Nanobody variants against a DUF211 protein

Let us begin with one glutamate. It sat in a loop of our target, a DUF211 domain-containing protein from Thermoprotei, with three aromatic side chains of the starting nanobody gathered around it. Every structure and binding outcome here was computed, with no affinity measurement behind it.

The target: MNTFKYRTWYLDNDLQVRGWVPSNSDIGVTKLTLDVLKPREISITDLALALGEIKGINNVEIYVTEVDAKTETLKITISGWNIPPEEIEELINKYGSIRSIDAVVVSRKRQ

The starting nanobody: QWQLVESGGGLVQAGGSLRLSCTASGFTVSDYVMGWYRQTAGNEREWVAFIYPTGGTNYADSVKGRFTISRDNAKNTVYLQMNSLKPEDTAVYYCAAHDQSGGLTYHWGQGTPVTVSS

Folding the sequences together gives this model.
Amino acid sequence: MNTFKYRTWYLDNDLQVRGWVPSNSDIGVTKLTLDVLKPREISITDLALALGEIKGINNVEIYVTEVDAKTETLKITISGWNIPPEEIEELINKYGSIRSIDAVVVSRKRQ
Amino acid sequence: QWQLVESGGGLVQAGGSLRLSCTASGFTVSDYVMGWYRQTAGNEREWVAFIYPTGGTNYADSVKGRFTISRDNAKNTVYLQMNSLKPEDTAVYYCAAHDQSGGLTYHWGQGTPVTVSS
């Protein structure tokens, strides 16, 4: 399983005035989209609630995109500020198998 | 290595109760989705109950209100309390751990047979 580690960066709107000194705290992961396969009988409601308890997460969306006799395919979109991809992947892997990480958004914080 | 050992099955009269136990080694039961399944001869295993890492639970319609899944984290053990047993509950009961890292992987116990007589 691949684990992503990010440095957090923080963009201050005053950087144009003060001269340019960027720092890692100005940038953070703000969105992840994952393709996940899970057994049909395992609850997506419990998974969504568990993900929502992770620090930094503001929103969790889970869509069932395919249904098979034994499995369901999920599109999971997680957003917030400086969300932790490693912790998110570890939790998802207790419920299902991550097939891919389809999108990552990294944003600079505005003040 | 992950191991699951069930116990507590046996013969019981209809209306009676049994408590099944599943003791795990090699992993912590509260970190994973744990479940009970059952199987009758010639049929696929069917799910009965789950307990999630959050402590949330889920039950098959056929057992709701009669069966309760629980866990004791100090003993690394998952239980299935089966009340108001019916002859149709007769099956081999399996404990399962859902380890989905690297794929859809289930770890199964050996099974414990339950017979409910009329």
């Amino acid at each position: 399983m691949n684990t992503f580690k990010y440095r957090t960066w923080y963009l201050d709107n005053d950087l144009q005035v003060r001269g340019w000194v960027p720092s890692n705290s100005d940038i953070g992961v703000t969105k992840l989209t994952l393709d996940v396969l899970k057994p049909r009988e395992i609850s997506i409601t419990d998974l969504a609630l568990a993900l929502g308890e992770i620090k930094g997460i503001n929103n969790v969306e889970i869509y069932v995109t395919e249904v098979d006799a034994k499995t369901e395919t999920l599109k999971i979109t997680i957003s917030g500020w400086n969300i932790p991809p490693e912790e998110i992947e570890e939790l998802i892997n207790k419920y299902g198998s991550i097939r891919s990480i389809d999108a990552v958004v990294v944003s600079r914080k505005r003040q | 290595q992950w191991q699951l050992v069930e116990s507590g099955g046996g013969l019981v009269q209809a209306g009676g109760s049994l408590r099944l136990s599943c003791t795990a080694s090699g992993f912590t039961v509260s970190d994973y989705v744990m479940g009970w399944y059952r199987q009758t001869a010639g049929n696929e295993r069917e799910w009965v109950a789950f307990i999630y890492p959050t402590g949330g639970t889920n039950y098959a319609d056929s057992v709701k209100g009669r069966f309760t899944i629980s866990r004791d984290n100090a003993k690394n053990t998952v239980y299935l309390q089966m009340n108001s047993l019916k002859p149709e509950d007769t099956a081999v009961y399996y404990c399962a751990a859902h380890d989905q890292s690297g794929g859809l992987t289930y770890h199964w116990g050996q099974g414990t047979p339950v017979t409910v007589s009329s």

Numbering runs sequentially along each chain, without an antibody scheme. Our glutamate was target Glu41, met by the binder's Tyr37, Trp47 and Phe50. CDR1 and CDR2 reached the target's helical residues Asp46, Lys94 and Tyr95, while CDR3 lay over its Leu37, Pro39 and Gly96. Each mutant was built on the best design so far and compared with it, and only improvements were carried forward.

1. The first mutant, V33W/F50Y/Y52M, was predicted to be deleterious. In CDR1, Val33 had rested against target Ile42 and Tyr95; in CDR2, Phe50 had touched target Glu41 and Tyr52 had hydrogen-bonded to the target's Ser43 backbone. The mutant could not be placed reliably, so crowding by tryptophan and loss of that bond were only possible explanations.

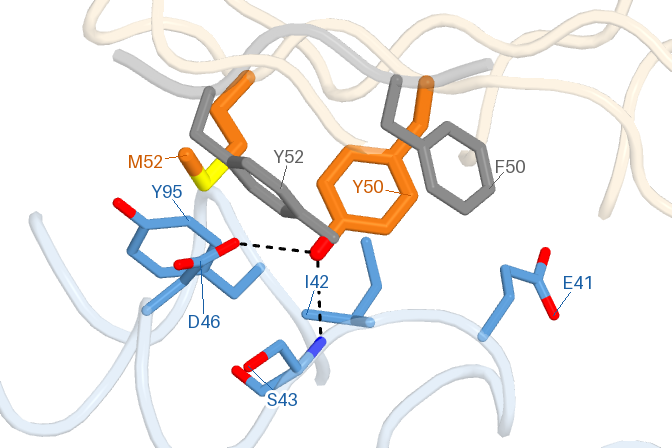
Y52M and F50Y near target Glu41, Ser43 and Tyr95, with old side chains gray, new ones orange and target residues blue. Here and below, any dashes link polar atoms that lie close in one sampled model; the text follows the consensus of the predictions, so the two can differ.

2. D31E/Y52L/S101G/Y106V was also predicted to be deleterious. The binder's Asp31 had bonded through its backbone to target Lys94, Tyr106 had leaned on target Pro39, and Ser101 had no steady partner. No dependable pose emerged, but leucine could not have supplied the side-chain hydrogen bond of Tyr52.

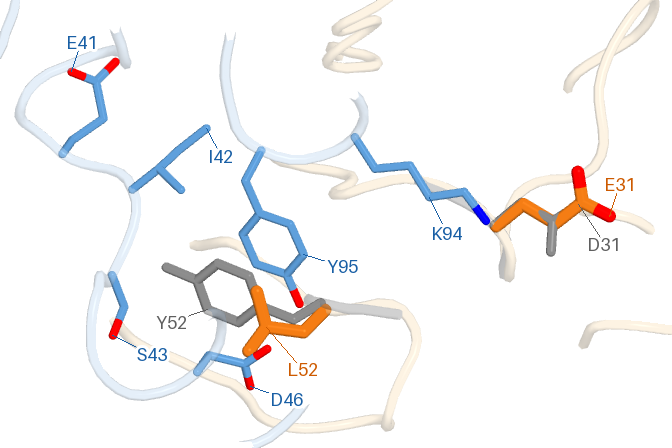
Y52L and D31E, overlaid on the earlier pose, near target Ser43, Asp46 and Lys94.

3. For V33N/Y52F/H98L/Q100W, the prediction was again deleterious. In CDR3, His98 had touched target Ile42, and Gln100 target Asn93 and Gly96. With four contacting residues changed and the new arrangement uncertain, none could be singled out.

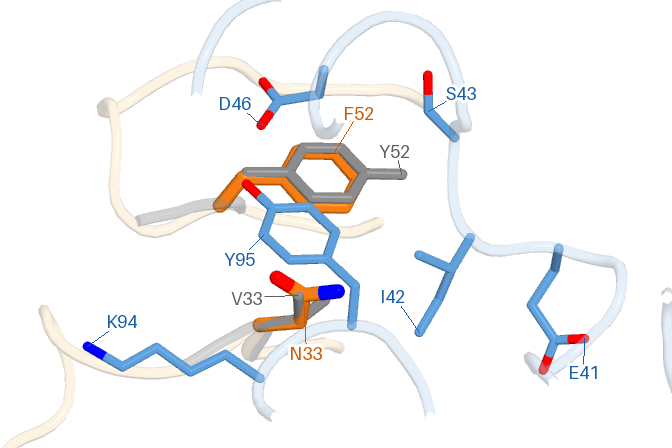
Y52F and V33N, overlaid on the earlier pose, near target Ile42, Ser43 and Tyr95.

4. V33N/T54S was predicted to be deleterious too. Binder Thr54 had bonded to target Asp46 and touched target Ala50. Without a trustworthy pose, we could only infer that serine lost some packing, or that polar asparagine poorly suited the target's hydrophobic Ile42 and Tyr95.

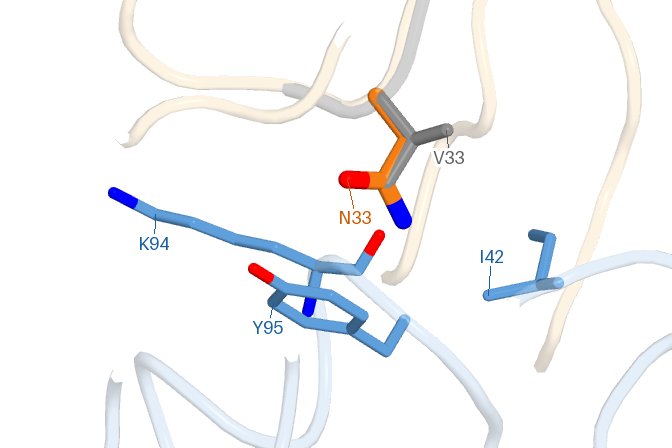
V33N, overlaid on the earlier pose, near target Ile42 and Tyr95.

5. A single CDR3 change, Y106I, was predicted to be neutral and was not kept. Isoleucine may have replaced the ring's nonpolar contact with target Pro39, although its placement was uncertain.

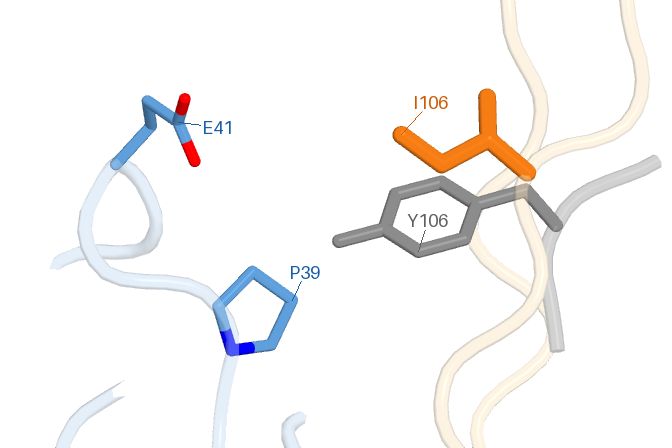
Y106I beside target Pro39 and Glu41.

6. F50V was predicted to be strongly beneficial. Valine still touched target Glu41, and framework Tyr37 now packed there too. Binder Tyr52 gained a bond to the Glu41 backbone and contact with target Ile42, while Thr54 lost its bond to target Asp46. The smaller side chain probably let its neighbors settle around the target loop. This became the best design so far.

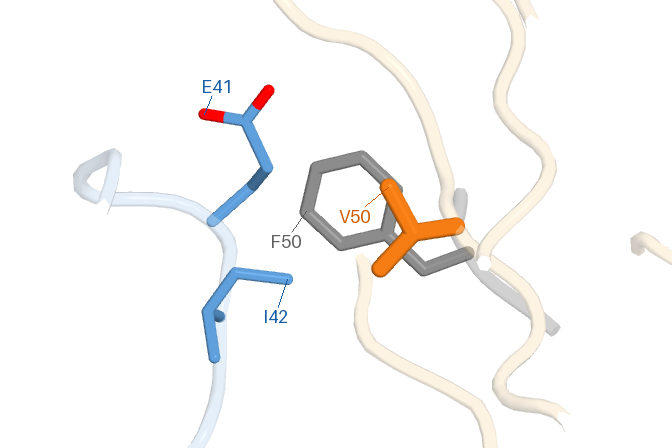
F50V beside target Glu41 and Ile42.

7. V50H/Y52N/T57K/S101L was predicted to be strongly deleterious. Binder Thr57 had only grazed target Asp46, and Ser101 had touched target Asn93. The new geometry was unresolved, but polar replacements for Val50 and Tyr52 plausibly disrupted their packing along the target's Glu41 loop.

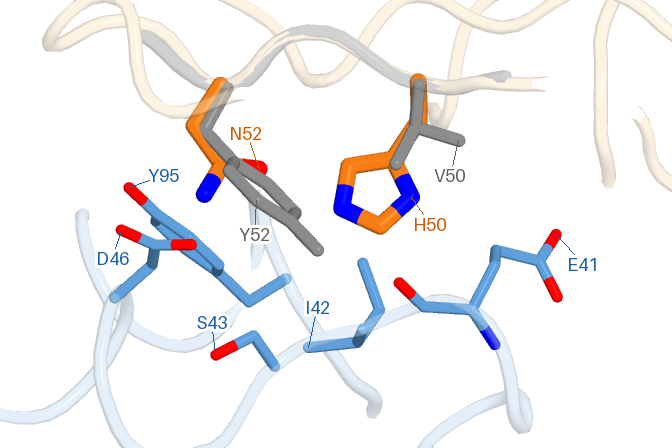
Y52N and V50H, overlaid on the earlier pose, near target Glu41, Ile42 and Ser43.

8. Next came V33L/Y52R/L104P/Y106F, predicted to be strongly deleterious. Binder Leu104 had covered target Leu37, Lys38, Pro39 and Thr71, and Tyr106 had by now formed a hydrogen bond to target Glu41. Phenylalanine lacked the hydroxyl for that bond, proline may have bent CDR3, and arginine removed the Tyr52 ring. No reliable model separated these possibilities.

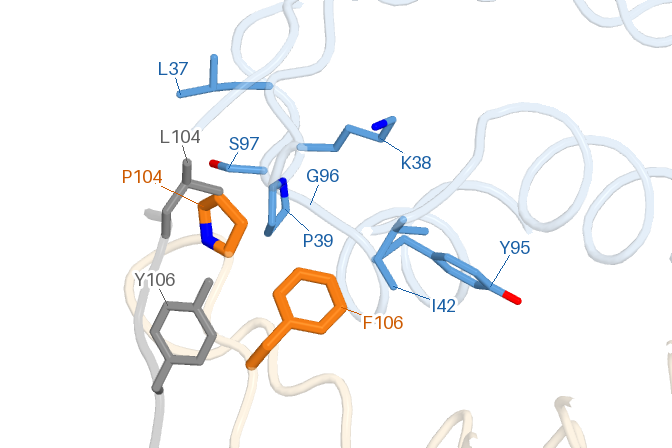
L104P and Y106F near target Leu37, Lys38 and Pro39.

9. The pair D31P/Y106H was likewise predicted to be strongly deleterious. The old residues had hydrogen-bonded to target Lys94 and Glu41, respectively. Proline may have constrained the CDR1 backbone, and histidine may have fallen short of the glutamate, though the pose was too uncertain to tell.

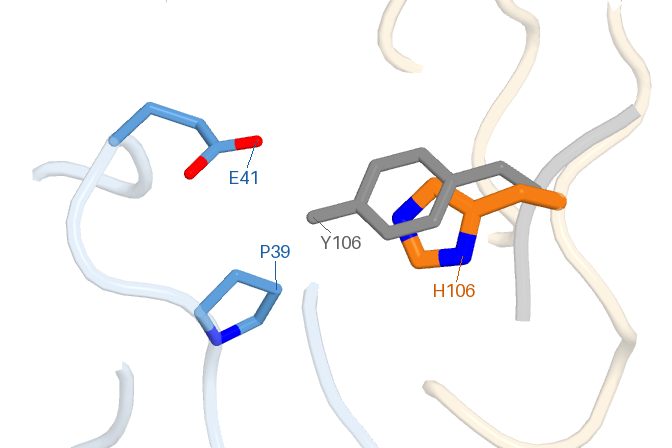
Y106H, overlaid on the earlier pose, near target Pro39 and Glu41.

10. Y52H/Q100F was predicted to be beneficial. Histidine kept the bond to the target's Ser43 backbone but lost the one to Glu41. Phe100 preserved the backbone bonds to target Asn93 and Ser97 and added packing against target Pro39, Ile42 and Tyr95. Filling that hydrophobic patch was a plausible source of the gain, though neither change was tested alone. Both were carried forward.

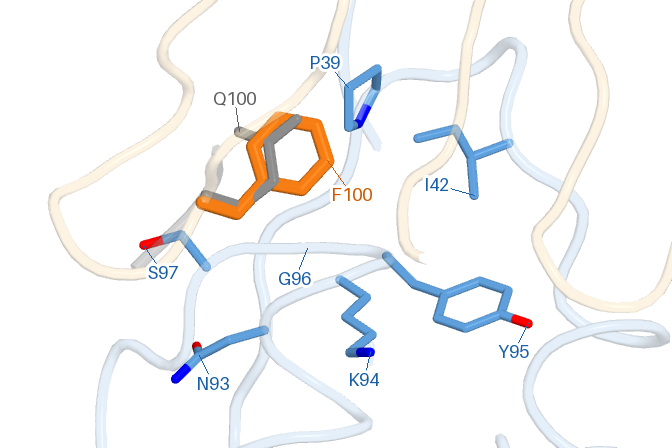
Q100F among target Pro39, Ile42, Tyr95 and Ser97.

11. With V50F/H52Y/S101T, the predicted effect was beneficial. Phe50 added contact with target Ile42, while Tyr52 and Thr101 kept their predecessors' partners. Binder Gly103 regained a backbone bond to target Ser97, lost in the previous mutant, but Tyr37 let go of target Glu41. Given mutant 6, the other changes may have outweighed a cost from phenylalanine. All three were kept.

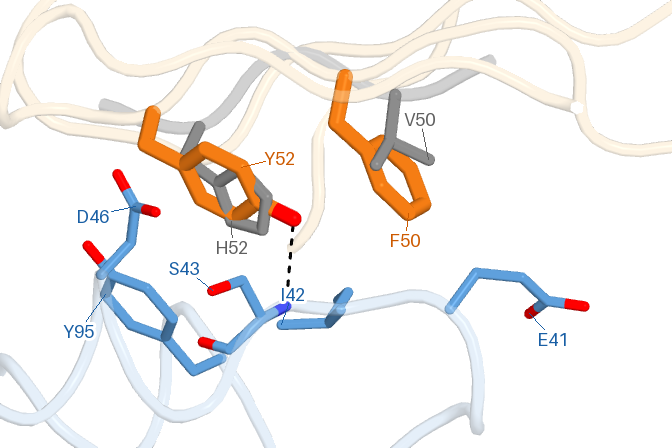
H52Y and V50F near target Glu41, Ile42, Ser43 and Asp46.

12. F50V/H98I/F100Y/L104V was predicted to be beneficial. With valine back, binder Tyr37 recovered its bond and packing with target Glu41, and Tyr52 gained a bond to target Asp46. Ile98 touched target Pro39 instead of Ile42, Tyr100 bonded to the target's Tyr95 backbone, and Val104 still covered target Leu37 and Pro39. The added hydrogen bonds may have offset CDR1's lost contacts with target Lys94 and Tyr95. All four changes entered the best design so far.

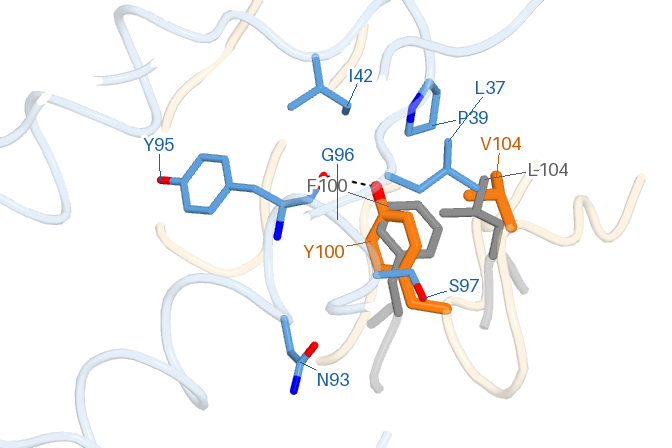
F100Y and L104V near target Leu37, Pro39 and Tyr95.

13. V50F/Y100F/V104I was predicted to be strongly deleterious. Each new side chain touched more of the target, yet three hydrogen bonds disappeared: binder Tyr37 to target Glu41, Tyr52 to target Asp46, and Tyr100 to the target's Tyr95 backbone. Extra packing apparently could not pay for them.

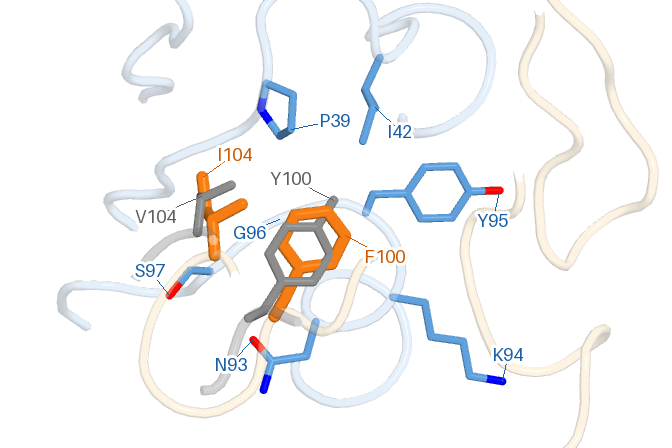
Y100F and V104I near target Pro39, Tyr95 and Ser97.

14. On its own, Y52F was predicted to be strongly deleterious. The tyrosine had bonded to target Asp46 and the target's Ser43 backbone. No convincing pose was found, but only a hydroxyl had been removed, which suggested that these bonds mattered and a ring alone was insufficient.

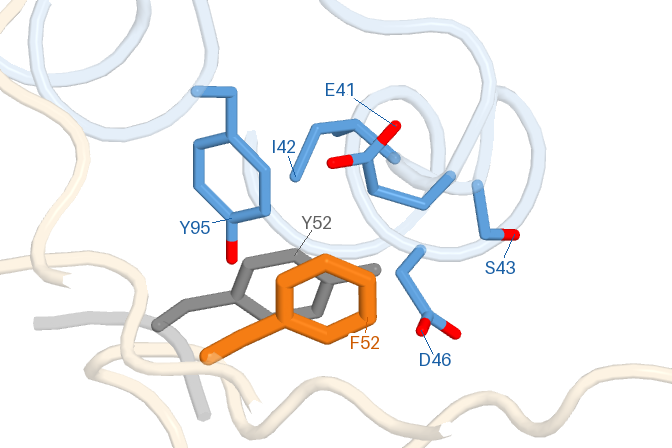
Y52F beside target Ser43, Asp46 and Tyr95.

15. P53I, next door in CDR2, was predicted to be strongly deleterious. Both residues touched target Lys94, so the contacts did not explain it. Perhaps proline's rigidity helped shape the binder loop.

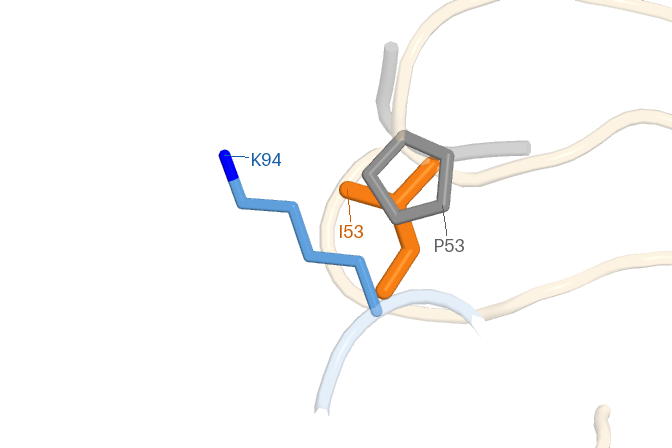
P53I beside target Lys94.

16. For V33I/V50F/Y100F/V104I, the predicted effect was deleterious. This was mutant 13 plus V33I, and it lost the same three hydrogen bonds. However, Ile33 reached target Tyr95 as well as Ile42, and binder Thr54 bonded to target Asp46, which may explain the milder penalty.

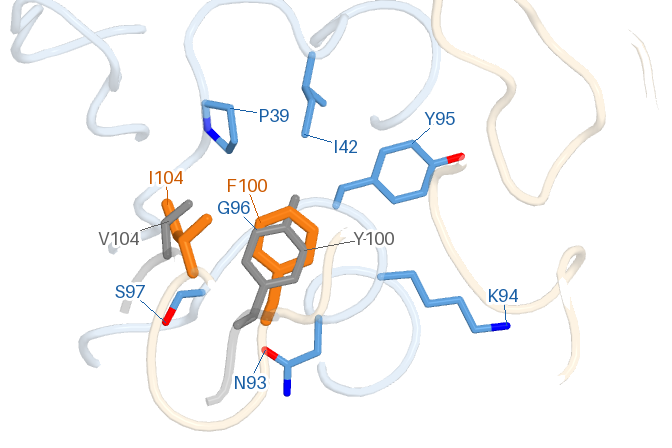
Y100F and V104I near target Pro39, Ile42 and Tyr95.

17. V33I/T54I/G103I/Y106W was predicted to be strongly deleterious. The binder's Thr54, Gly103 and Tyr106 had bonded to target Tyr95, Ser97 and Glu41, respectively. The mutant had no well-defined pose, but since Ile33 seemed tolerated in mutant 16, suspicion fell on the two lost hydroxyls and the added bulk in CDR3.

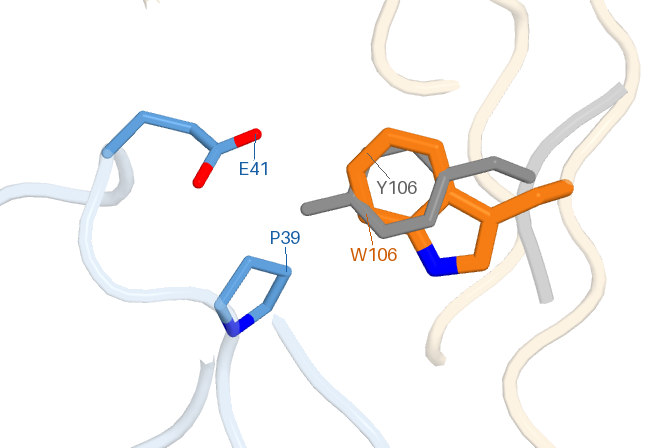
Y106W, overlaid on the earlier pose, near target Pro39 and Glu41.

18. The single change G103K was predicted to be strongly deleterious. Glycine's backbone had bonded to target Ser97, which lysine merely brushed. Binder Tyr100 also lost its backbone bond to that serine, while gaining contact with target Lys94. Having no side chain probably let glycine bring CDR3 close to the target strand.

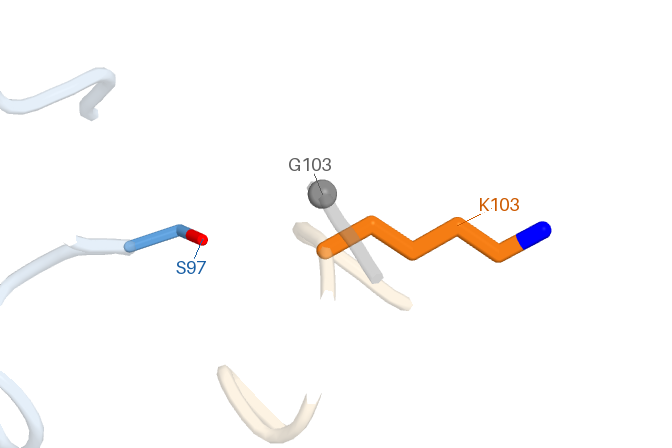
G103K beside target Ser97.

The best design overall was mutant 12, which differed from the start by F50V/H98I/Q100Y/S101T/L104V. Together these changes were predicted to be strongly beneficial, and the interface was modelled with confidence.

Its sequence: QWQLVESGGGLVQAGGSLRLSCTASGFTVSDYVMGWYRQTAGNEREWVAVIYPTGGTNYADSVKGRFTISRDNAKNTVYLQMNSLKPEDTAVYYCAAIDYTGGVTYHWGQGTPVTVSS

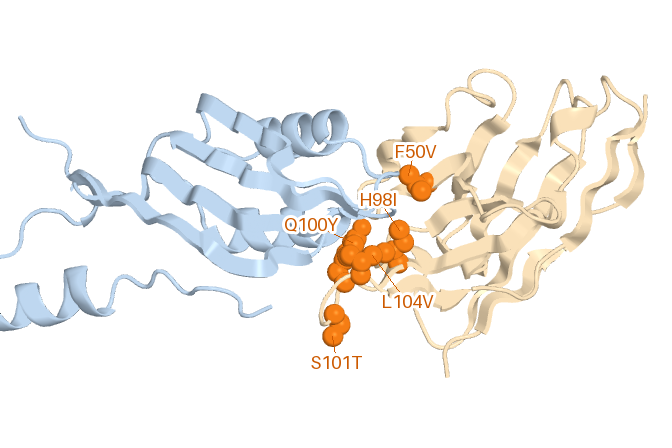
The whole final complex, with the target pale blue, the binder pale orange and side chains that differ from the start as orange spheres.

So what did this target want from a binder? Around its Glu41, the predictions favored hydrogen bonds from binder Tyr37 and Tyr106, with a compact valine at position 50, although phenylalanine there appeared in one improved combination. At binder position 52 they favored a ring able to hydrogen-bond: tyrosine engaged target Ser43 and Asp46, and histidine was the only replacement seen in an improved mutant.

Over the target's Pro39 and Tyr95, the predictions favored an aromatic residue at binder position 100, preferably tyrosine, accompanied by aliphatic Ile98 and Val104, though all three were judged only in combinations. The clearest things to avoid were removing the binder's Tyr52 hydroxyl, exchanging its Pro53 for isoleucine, and putting a long side chain in place of its Gly103. In the best design, the predictions favored keeping the hydrogen bonds over trading them for more hydrophobic contact.